The target was the carrier domain of the nonribosomal peptide synthetase easA from Emericella nidulans.

Target sequence: ALSTETERRLARVWVAALNTSKEFGANAHFFRVGGDSVTAMRLVALARTAQPPILLSVSDVFKHPVLSDMANTIANSE

Starting binder, an 86-residue minibinder: RPRRPLTELERRDLREFFRHQRRNPNPGEDERGLRWMAEQRAAEYADPAERRRVRREFYEDIAADPEIMAVMSRAARRALRRLLAQ

Structure prediction before any mutation:
Amino acid sequence: ALSTETERRLARVWVAALNTSKEFGANAHFFRVGGDSVTAMRLVALARTAQPPILLSVSDVFKHPVLSDMANTIANSE
Amino acid sequence: RPRRPLTELERRDLREFFRHQRRNPNPGEDERGLRWMAEQRAAEYADPAERRRVRREFYEDIAADPEIMAVMSRAARRALRRLLAQ
Repeated sequence: ALSTETERRLARVWVAALNTSKEFGANAHFFRVGGDSVTAMRLVALARTAQPPILLSVSDVFKHPVLSDMANTIANSE
Repeated sequence: RPRRPLTELERRDLREFFRHQRRNPNPGEDERGLRWMAEQRAAEYADPAERRRVRREFYEDIAADPEIMAVMSRAARRALRRLLAQ
């Protein structure tokens, strides 16, 4: 289950980046659920258009592919 | 129409993408990634000729950036050359 607003916001961007109707829990792994290097680029680009912007680097996605870990990266960089 | 240069953020994203692809080769992802990124830039234009020109300029700007080229694998460089030849 998603426990923070950051996790919920990130899950919505994952849905958009992966062009899917899946629901993602906190333990979802971006590359196991159908992501690849190209959709990682798409995720970063879409995140930047969110309000407020979700500031991810491409490197963050590769290093922290699990949703909760990725969300913690965002929260810690605020 | 003025050329739209790569921003520093775009250049960083491209370097991170290609560095990852070099370390973790996956057949076809270099070309697919290049095409996707070019299409996002071209999507701002309705005219097919303008779309083609914007895509070509994107590939040209990558080829002209030595920092991006330095992190690209041989396969990624071949994919870029194929796209420029279209």

The site on the target was mostly helical, comprising S37, V38, M41, R42, A45, R48, V58, S59 and F62, with D36 and S57 in loops. It offered hydrophobic surface mixed with serine hydroxyls and charges of both signs. The starting binder met it with helix 1 (L9, D13, E16, F17, H20 and Q21) and helix 2 (E29, R32, W36 and M37).

All structures and outcomes here were computed predictions, with no experimental check. Each design was made from, and compared with, the best so far, called the incumbent.

## Design 1: E16→L/R32→H

When E16→L/R32→H was introduced, the predicted verdict for binding was impairment. In helix 1, the binder's E16 had rested against target V58 and S59 and hydrogen-bonded to their backbone. In helix 2, its R32 had formed a salt bridge with target D36 and lain against target V38. Leucine cannot make those side-chain hydrogen bonds, and histidine is short and mostly neutral. The variant could not be placed reliably, and either substitution might have been responsible.

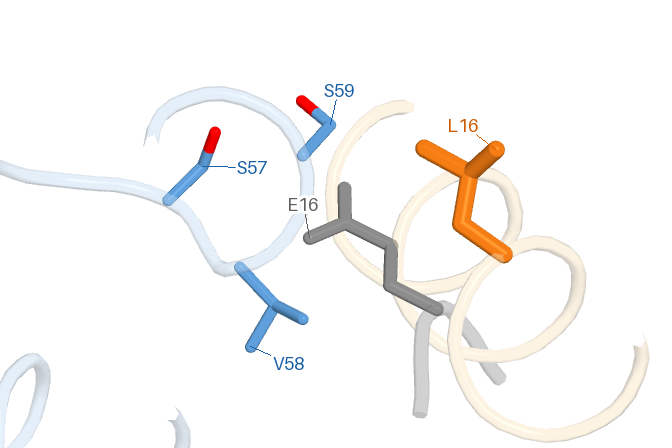
E16→L near target S57, V58 and S59, with the old side chain in gray, the new one in orange and target residues in blue. Only one of the repeated predictions is pictured each time, with dashes for its possible hydrogen bonds; some don't hold up in repeat predictions, and the text doesn't count them.

## Design 2: H20→M

In this binder, H20→M reduced predicted binding. The binder's H20, in helix 1, had leaned on target F62. Methionine is hydrophobic but flexible, so a flat ring may have suited that aromatic neighbor better, although the new complex was too uncertain to show this.

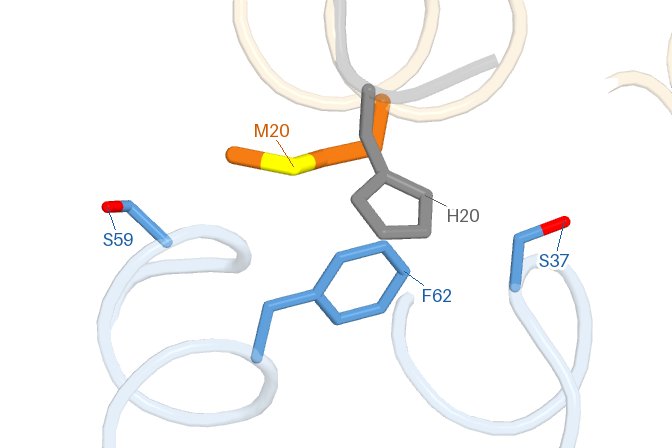
H20→M with target S37, S59 and F62.

## Design 3: E29→K

The E29→K variant was predicted to bind the target worse. The binder's E29, in helix 2, had touched the like-charged target D36, which made lysine look attractive on charge alone. But E29 had also hydrogen-bonded to target S37, and lysine cannot accept a hydrogen bond as a carboxylate does. No dependable binding mode emerged.

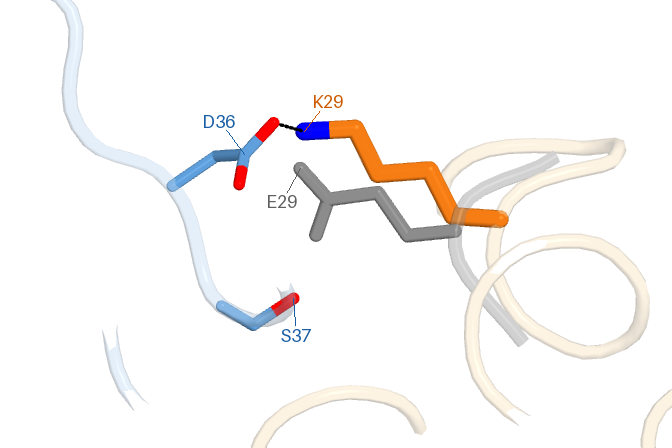
E29→K with target D36 and S37.

## Design 4: E29→K/R32→Y

E29→K/R32→Y was a predicted loss for binding. The pair removed both the binder's hydrogen bond from position 29 to target S37 and its salt bridge to target D36. Tyrosine might cover target V38, but it has no positive charge. The arrangement remained uncertain, as with lysine alone, and the tyrosine's own effect was not isolated.

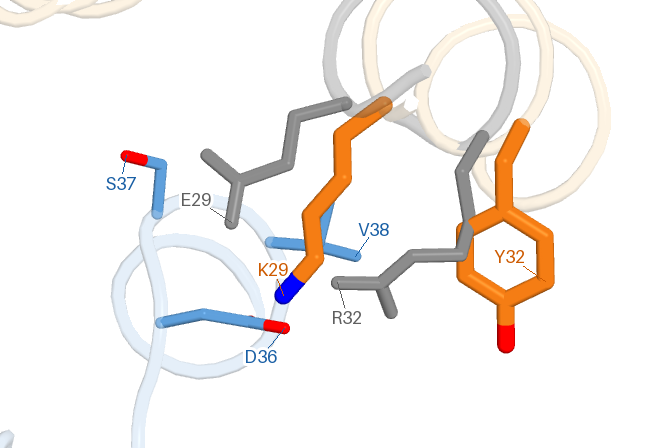
E29→K/R32→Y laid onto the earlier design's pose, with target D36, S37 and V38.

## Design 5: Q40→R

With Q40→R introduced, the computed verdict was a large improvement. The binder's Q40, in helix 2, had made no persistent contact with the target. Arginine just grazed target A45 and T49, while the binder's F17 lost its contact with target V38. The longer, positive side chain may have helped at the edge of the site, but such light contacts did not explain so large a gain. This design became the incumbent.

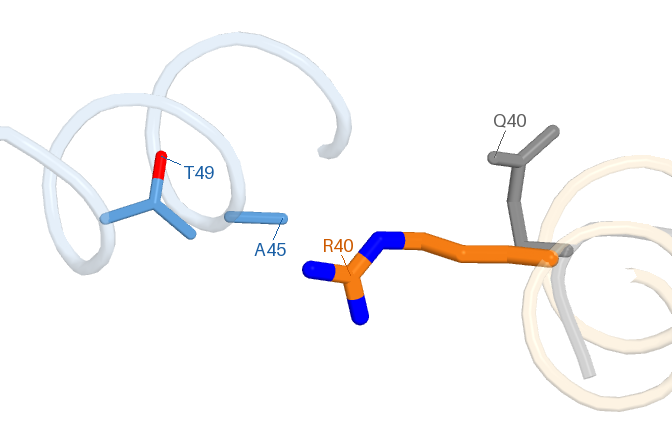
Q40→R with target A45 and T49.

## Design 6: E16→Y

In this binder, E16→Y sharply reduced predicted binding, and the binder's position became uncertain. Its glutamate had hydrogen-bonded to the backbone of target V58 and S59. A carboxylate is well suited to exposed backbone NH groups, and a bulky ring with one hydroxyl probably could not reproduce that fit.

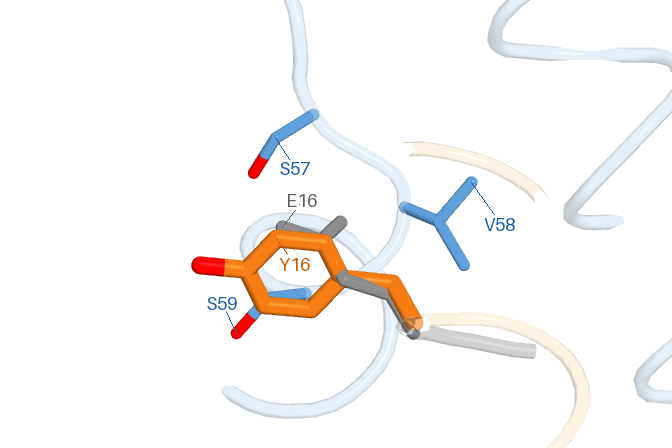
E16→Y laid onto the earlier design's pose, with target S57, V58 and S59.

## Design 7: G33→R

The G33→R variant was expected to bind the target far worse. The binder's G33, in helix 2, had only brushed target V38, and with arginine there was no convincing docked arrangement. A glycine within touching distance of the target may leave little room for a side chain, so crowding was a plausible cause.

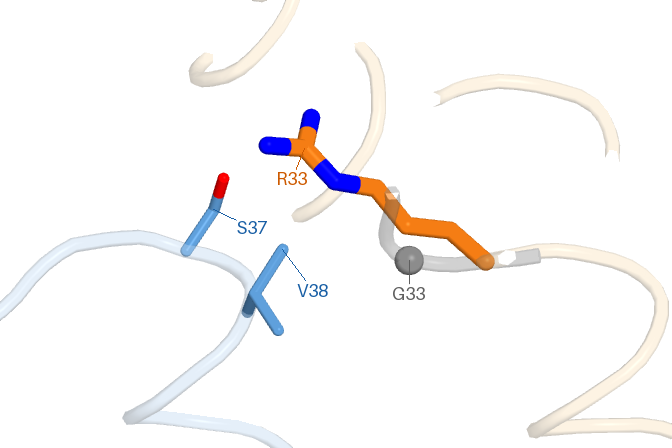
G33→R with target S37 and V38.

## Design 8: Q21→L

Q21→L was a predicted gain for binding. The binder's Q21, in helix 1, had hydrogen-bonded to target S37, and leucine instead packed against that serine. An exposed hydrogen bond competes with water and can be worth little, so nonpolar contact and leucine's preference for helices may have outweighed it. The new incumbent carried R40 and L21.

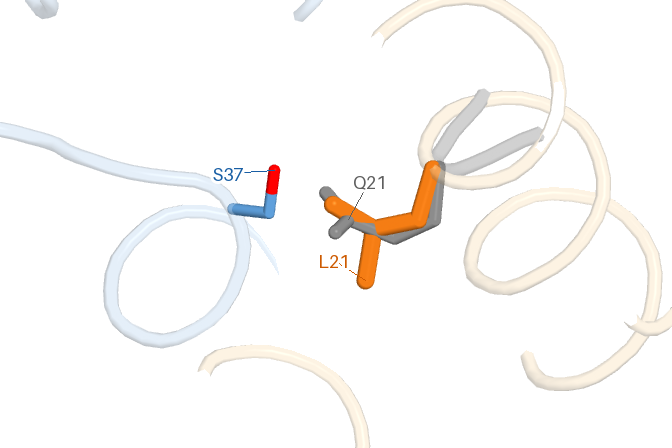
Q21→L with target S37.

## Design 9: L21→V/R32→K

When L21→V/R32→K was introduced, the modelled verdict was severe impairment. The shorter valine scarcely reached target S37. Lysine still lay against target V38 but, despite its charge, did not keep the salt bridge to target D36. The binder's H20 gained a hydrogen bond to target S37, while its E29 stopped packing against target D36 and its W36 against target M41. Both substitutions were chemically conservative, yet both gave up contact, and their effects could not be separated.

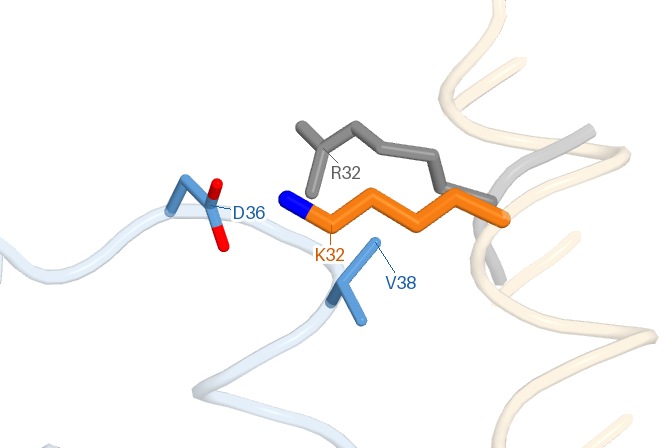
R32→K with target D36 and V38.

## Design 10: R12→L/E29→S

In this binder, R12→L/E29→S greatly reduced computed binding. The pair removed two like-charge pairings, that of the binder's R12 in helix 1 with target R48 and that of its E29 with target D36. However, leucine found no lasting contact. Serine only skimmed target V38, whereas glutamate had packed against target D36 and V38 and hydrogen-bonded to target S37. The binder's R32 also came away from target V38. The lost contacts seemed to outweigh any relief from repulsion.

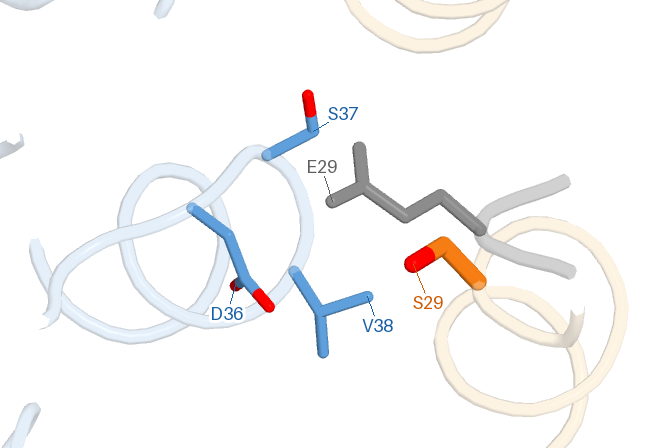
E29→S with target D36, S37 and V38.

## Design 11: F17→G

The F17→G variant was predicted to bind the target much more weakly and had no well-defined pose. The binder's F17, in helix 1, had covered target S37 and M41. Glycine removed the whole ring and also tends to destabilize helices, so both the packing and its support probably suffered.

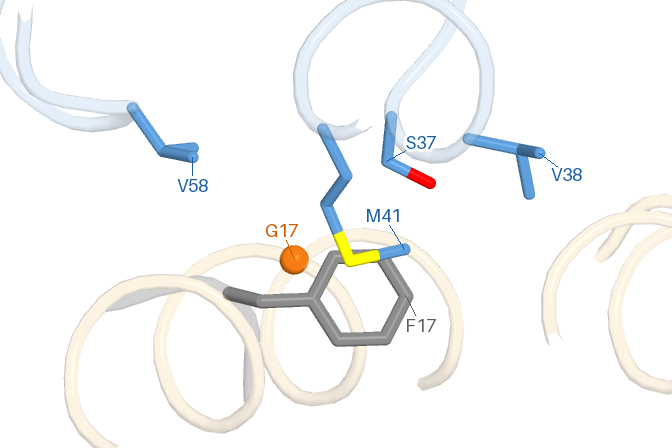
F17→G with target S37, V38, M41 and V58.

## Design 12: E16→K

E16→K was a heavy loss for predicted binding, and no trustworthy complex resulted. Lysine kept a long side chain at this binder position but replaced a hydrogen-bond acceptor with a positive donor. Together with the tyrosine result, this suggested that the backbone of target V58 and S59 called for glutamate's carboxylate.

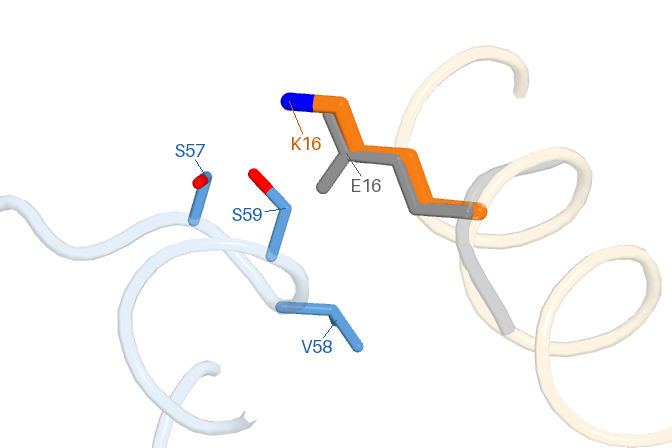
E16→K with target S57, V58 and S59.

## Design 13: L9→K/E29→P

With L9→K/E29→P introduced, the predicted verdict was strong impairment. The binder's L9, in helix 1, had rested on target R48, where lysine would bring like charges together. Proline could not preserve the side-chain hydrogen bond to target S37 and might have distorted helix 2. The pose was unresolved, and either substitution could have done the damage.

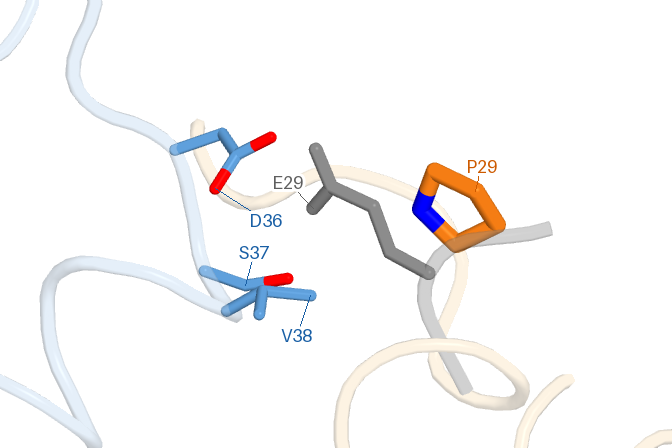
E29→P with target D36, S37 and V38.

## Design 14: E16→L/H20→A

In this binder, E16→L/H20→A cut predicted binding substantially. These positions lay one turn apart on helix 1. Leucine gave up the hydrogen bonds to the backbone of target V58 and S59, and alanine removed the ring that had met target F62. The placement became unreliable, in keeping with earlier substitutions at each position.

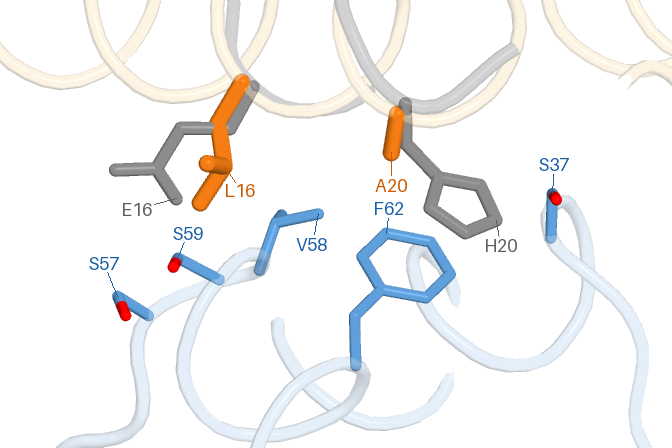
E16→L/H20→A laid onto the earlier design's pose, with target S37, V58, S59 and F62.

## Design 15: E29→Q

The E29→Q variant was expected to bind the target worse. Glutamine kept the packing against target D36 and V38 and the hydrogen bond to target S37. It removed the like-charge pairing and added hydrogen bonds to target D36 and the backbone of target S37, while the binder's R40 gained one to the backbone of target A45. These apparently favorable contacts did not explain the decline.

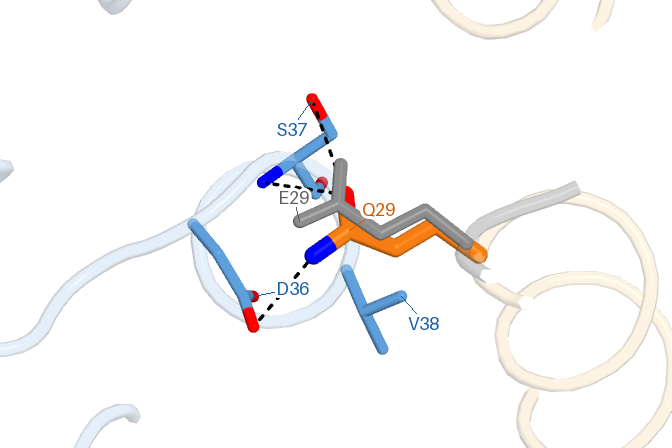
E29→Q with target D36, S37 and V38.

## Design 16: R32→E

R32→E was a large predicted loss for binding. Glutamate still touched target V38, but the salt bridge to target D36 disappeared, and the binder's W36 lost contact with target M41. A hydrogen bond from the binder's R40 to the backbone of target A45 did not compensate. A negative charge near both target D36 and the binder's own E29 was probably unfavorable.

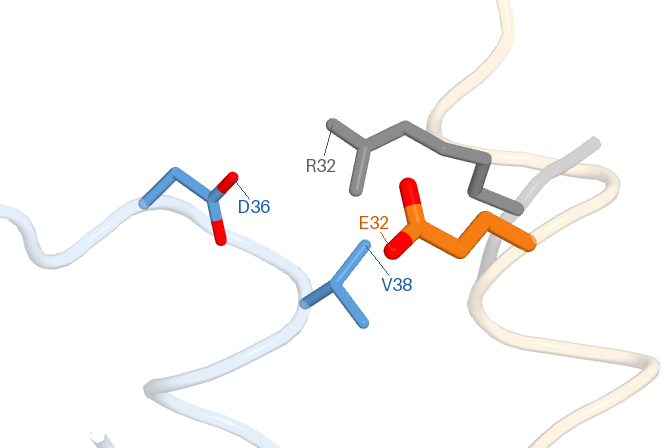
R32→E with target D36 and V38.

## Design 17: E29→A

When E29→A was introduced, the computed verdict was major impairment. Alanine made only glancing contact with target S37 and V38, losing the hydrogen bond and the packing against target D36. The binder's W36 again left target M41, although its R40 bonded to the backbone of target A45. The milder decline with glutamine suggested that length and hydrogen bonding supplied part of glutamate's value.

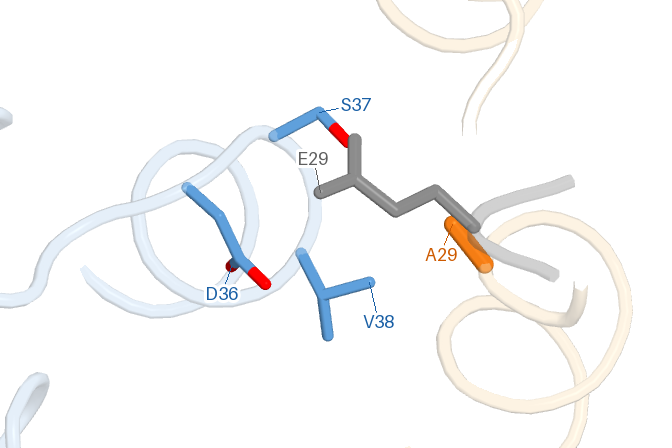
E29→A with target D36, S37 and V38.

## Design 18: R32→N

In this binder, R32→N reduced predicted binding. The short, neutral asparagine lost the salt bridge to target D36 and hardly reached target V38. The setback was smaller than with glutamate, consistent with a cost for removing the positive charge and a further cost for reversing it.

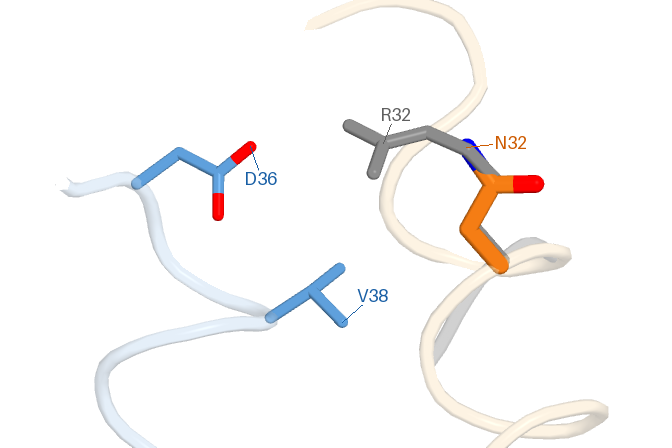
R32→N with target D36 and V38.

## Design 19: L14→I/N24→H

The L14→I/N24→H variant was predicted to bind the target better. Neither binder position, 14 in helix 1 or 24 in a loop, made sustained contact with the target before or after. Elsewhere, the binder's W36 packed against target V38, a contact the incumbent lacked, while its E29 lost that contact. A subtle shift within the binder was possible, but the contacts did not explain the gain, and neither substitution could be credited alone. Both were kept.

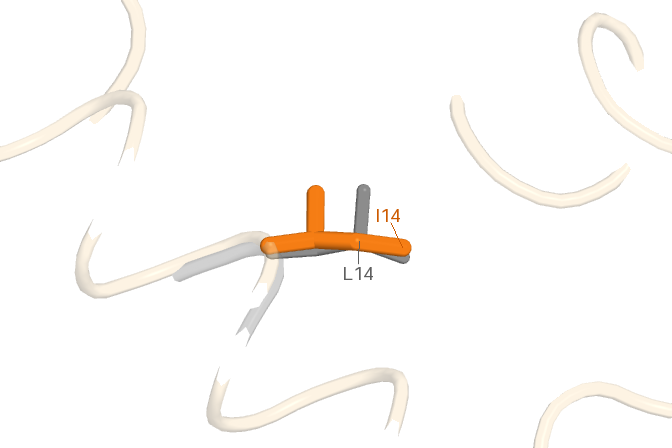
L14→I, with no target residue close enough to be drawn.

## What the target favored

The best design overall carried L14→I/Q21→L/N24→H/Q40→R. It was predicted to bind far better than the starting binder, and its interface was modelled with confidence.

Final binder: RPRRPLTELERRDIREFFRHLRRHPNPGEDERGLRWMAERRAAEYADPAERRRVRREFYEDIAADPEIMAVMSRAARRALRRLLAQ

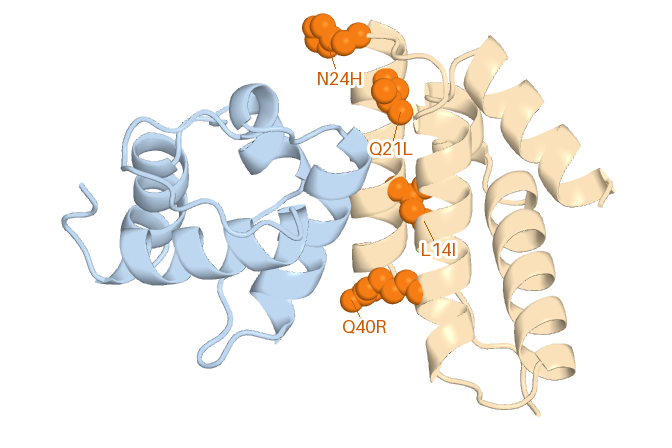
The whole final complex, with the target in pale blue, the binder in pale orange and the side chains that differ from the start as orange spheres.

The predictions favored a hydrophobic center with specific polar contacts around it. In the final model, the binder's F17 covered target S37, V38 and M41, its W36 covered target V38, M41 and R42, and its M37 met target M41. The binder's D13 packed against target M41 and V58 and formed a salt bridge with target R48, which its L9 also touched. D13, W36 and M37 of the binder were never varied, and L9 only in a pair, so their roles rested mainly on the modelled contacts.

On helix 1, the predictions favored glutamate at binder position 16 for the backbone of target V58 and S59, a large ring at 17, histidine at 20 against target F62, and leucine at 21 against target S37. On helix 2, they favored glutamate at 29 for target S37, even beside the acidic target D36, and arginine at 32 to pair with that aspartate. Glycine was preferred to arginine at 33, while arginine at 40 brought a large predicted gain despite little direct contact.

The predictions argued against stripping the ring from binder position 17, crowding position 33, shortening the side chains at 29 and 32, or reversing the charges at 16, 29 and 32. They also discouraged removing a like-charge pairing without considering what else the residue did, since no design that replaced the binder's E29 improved on its incumbent.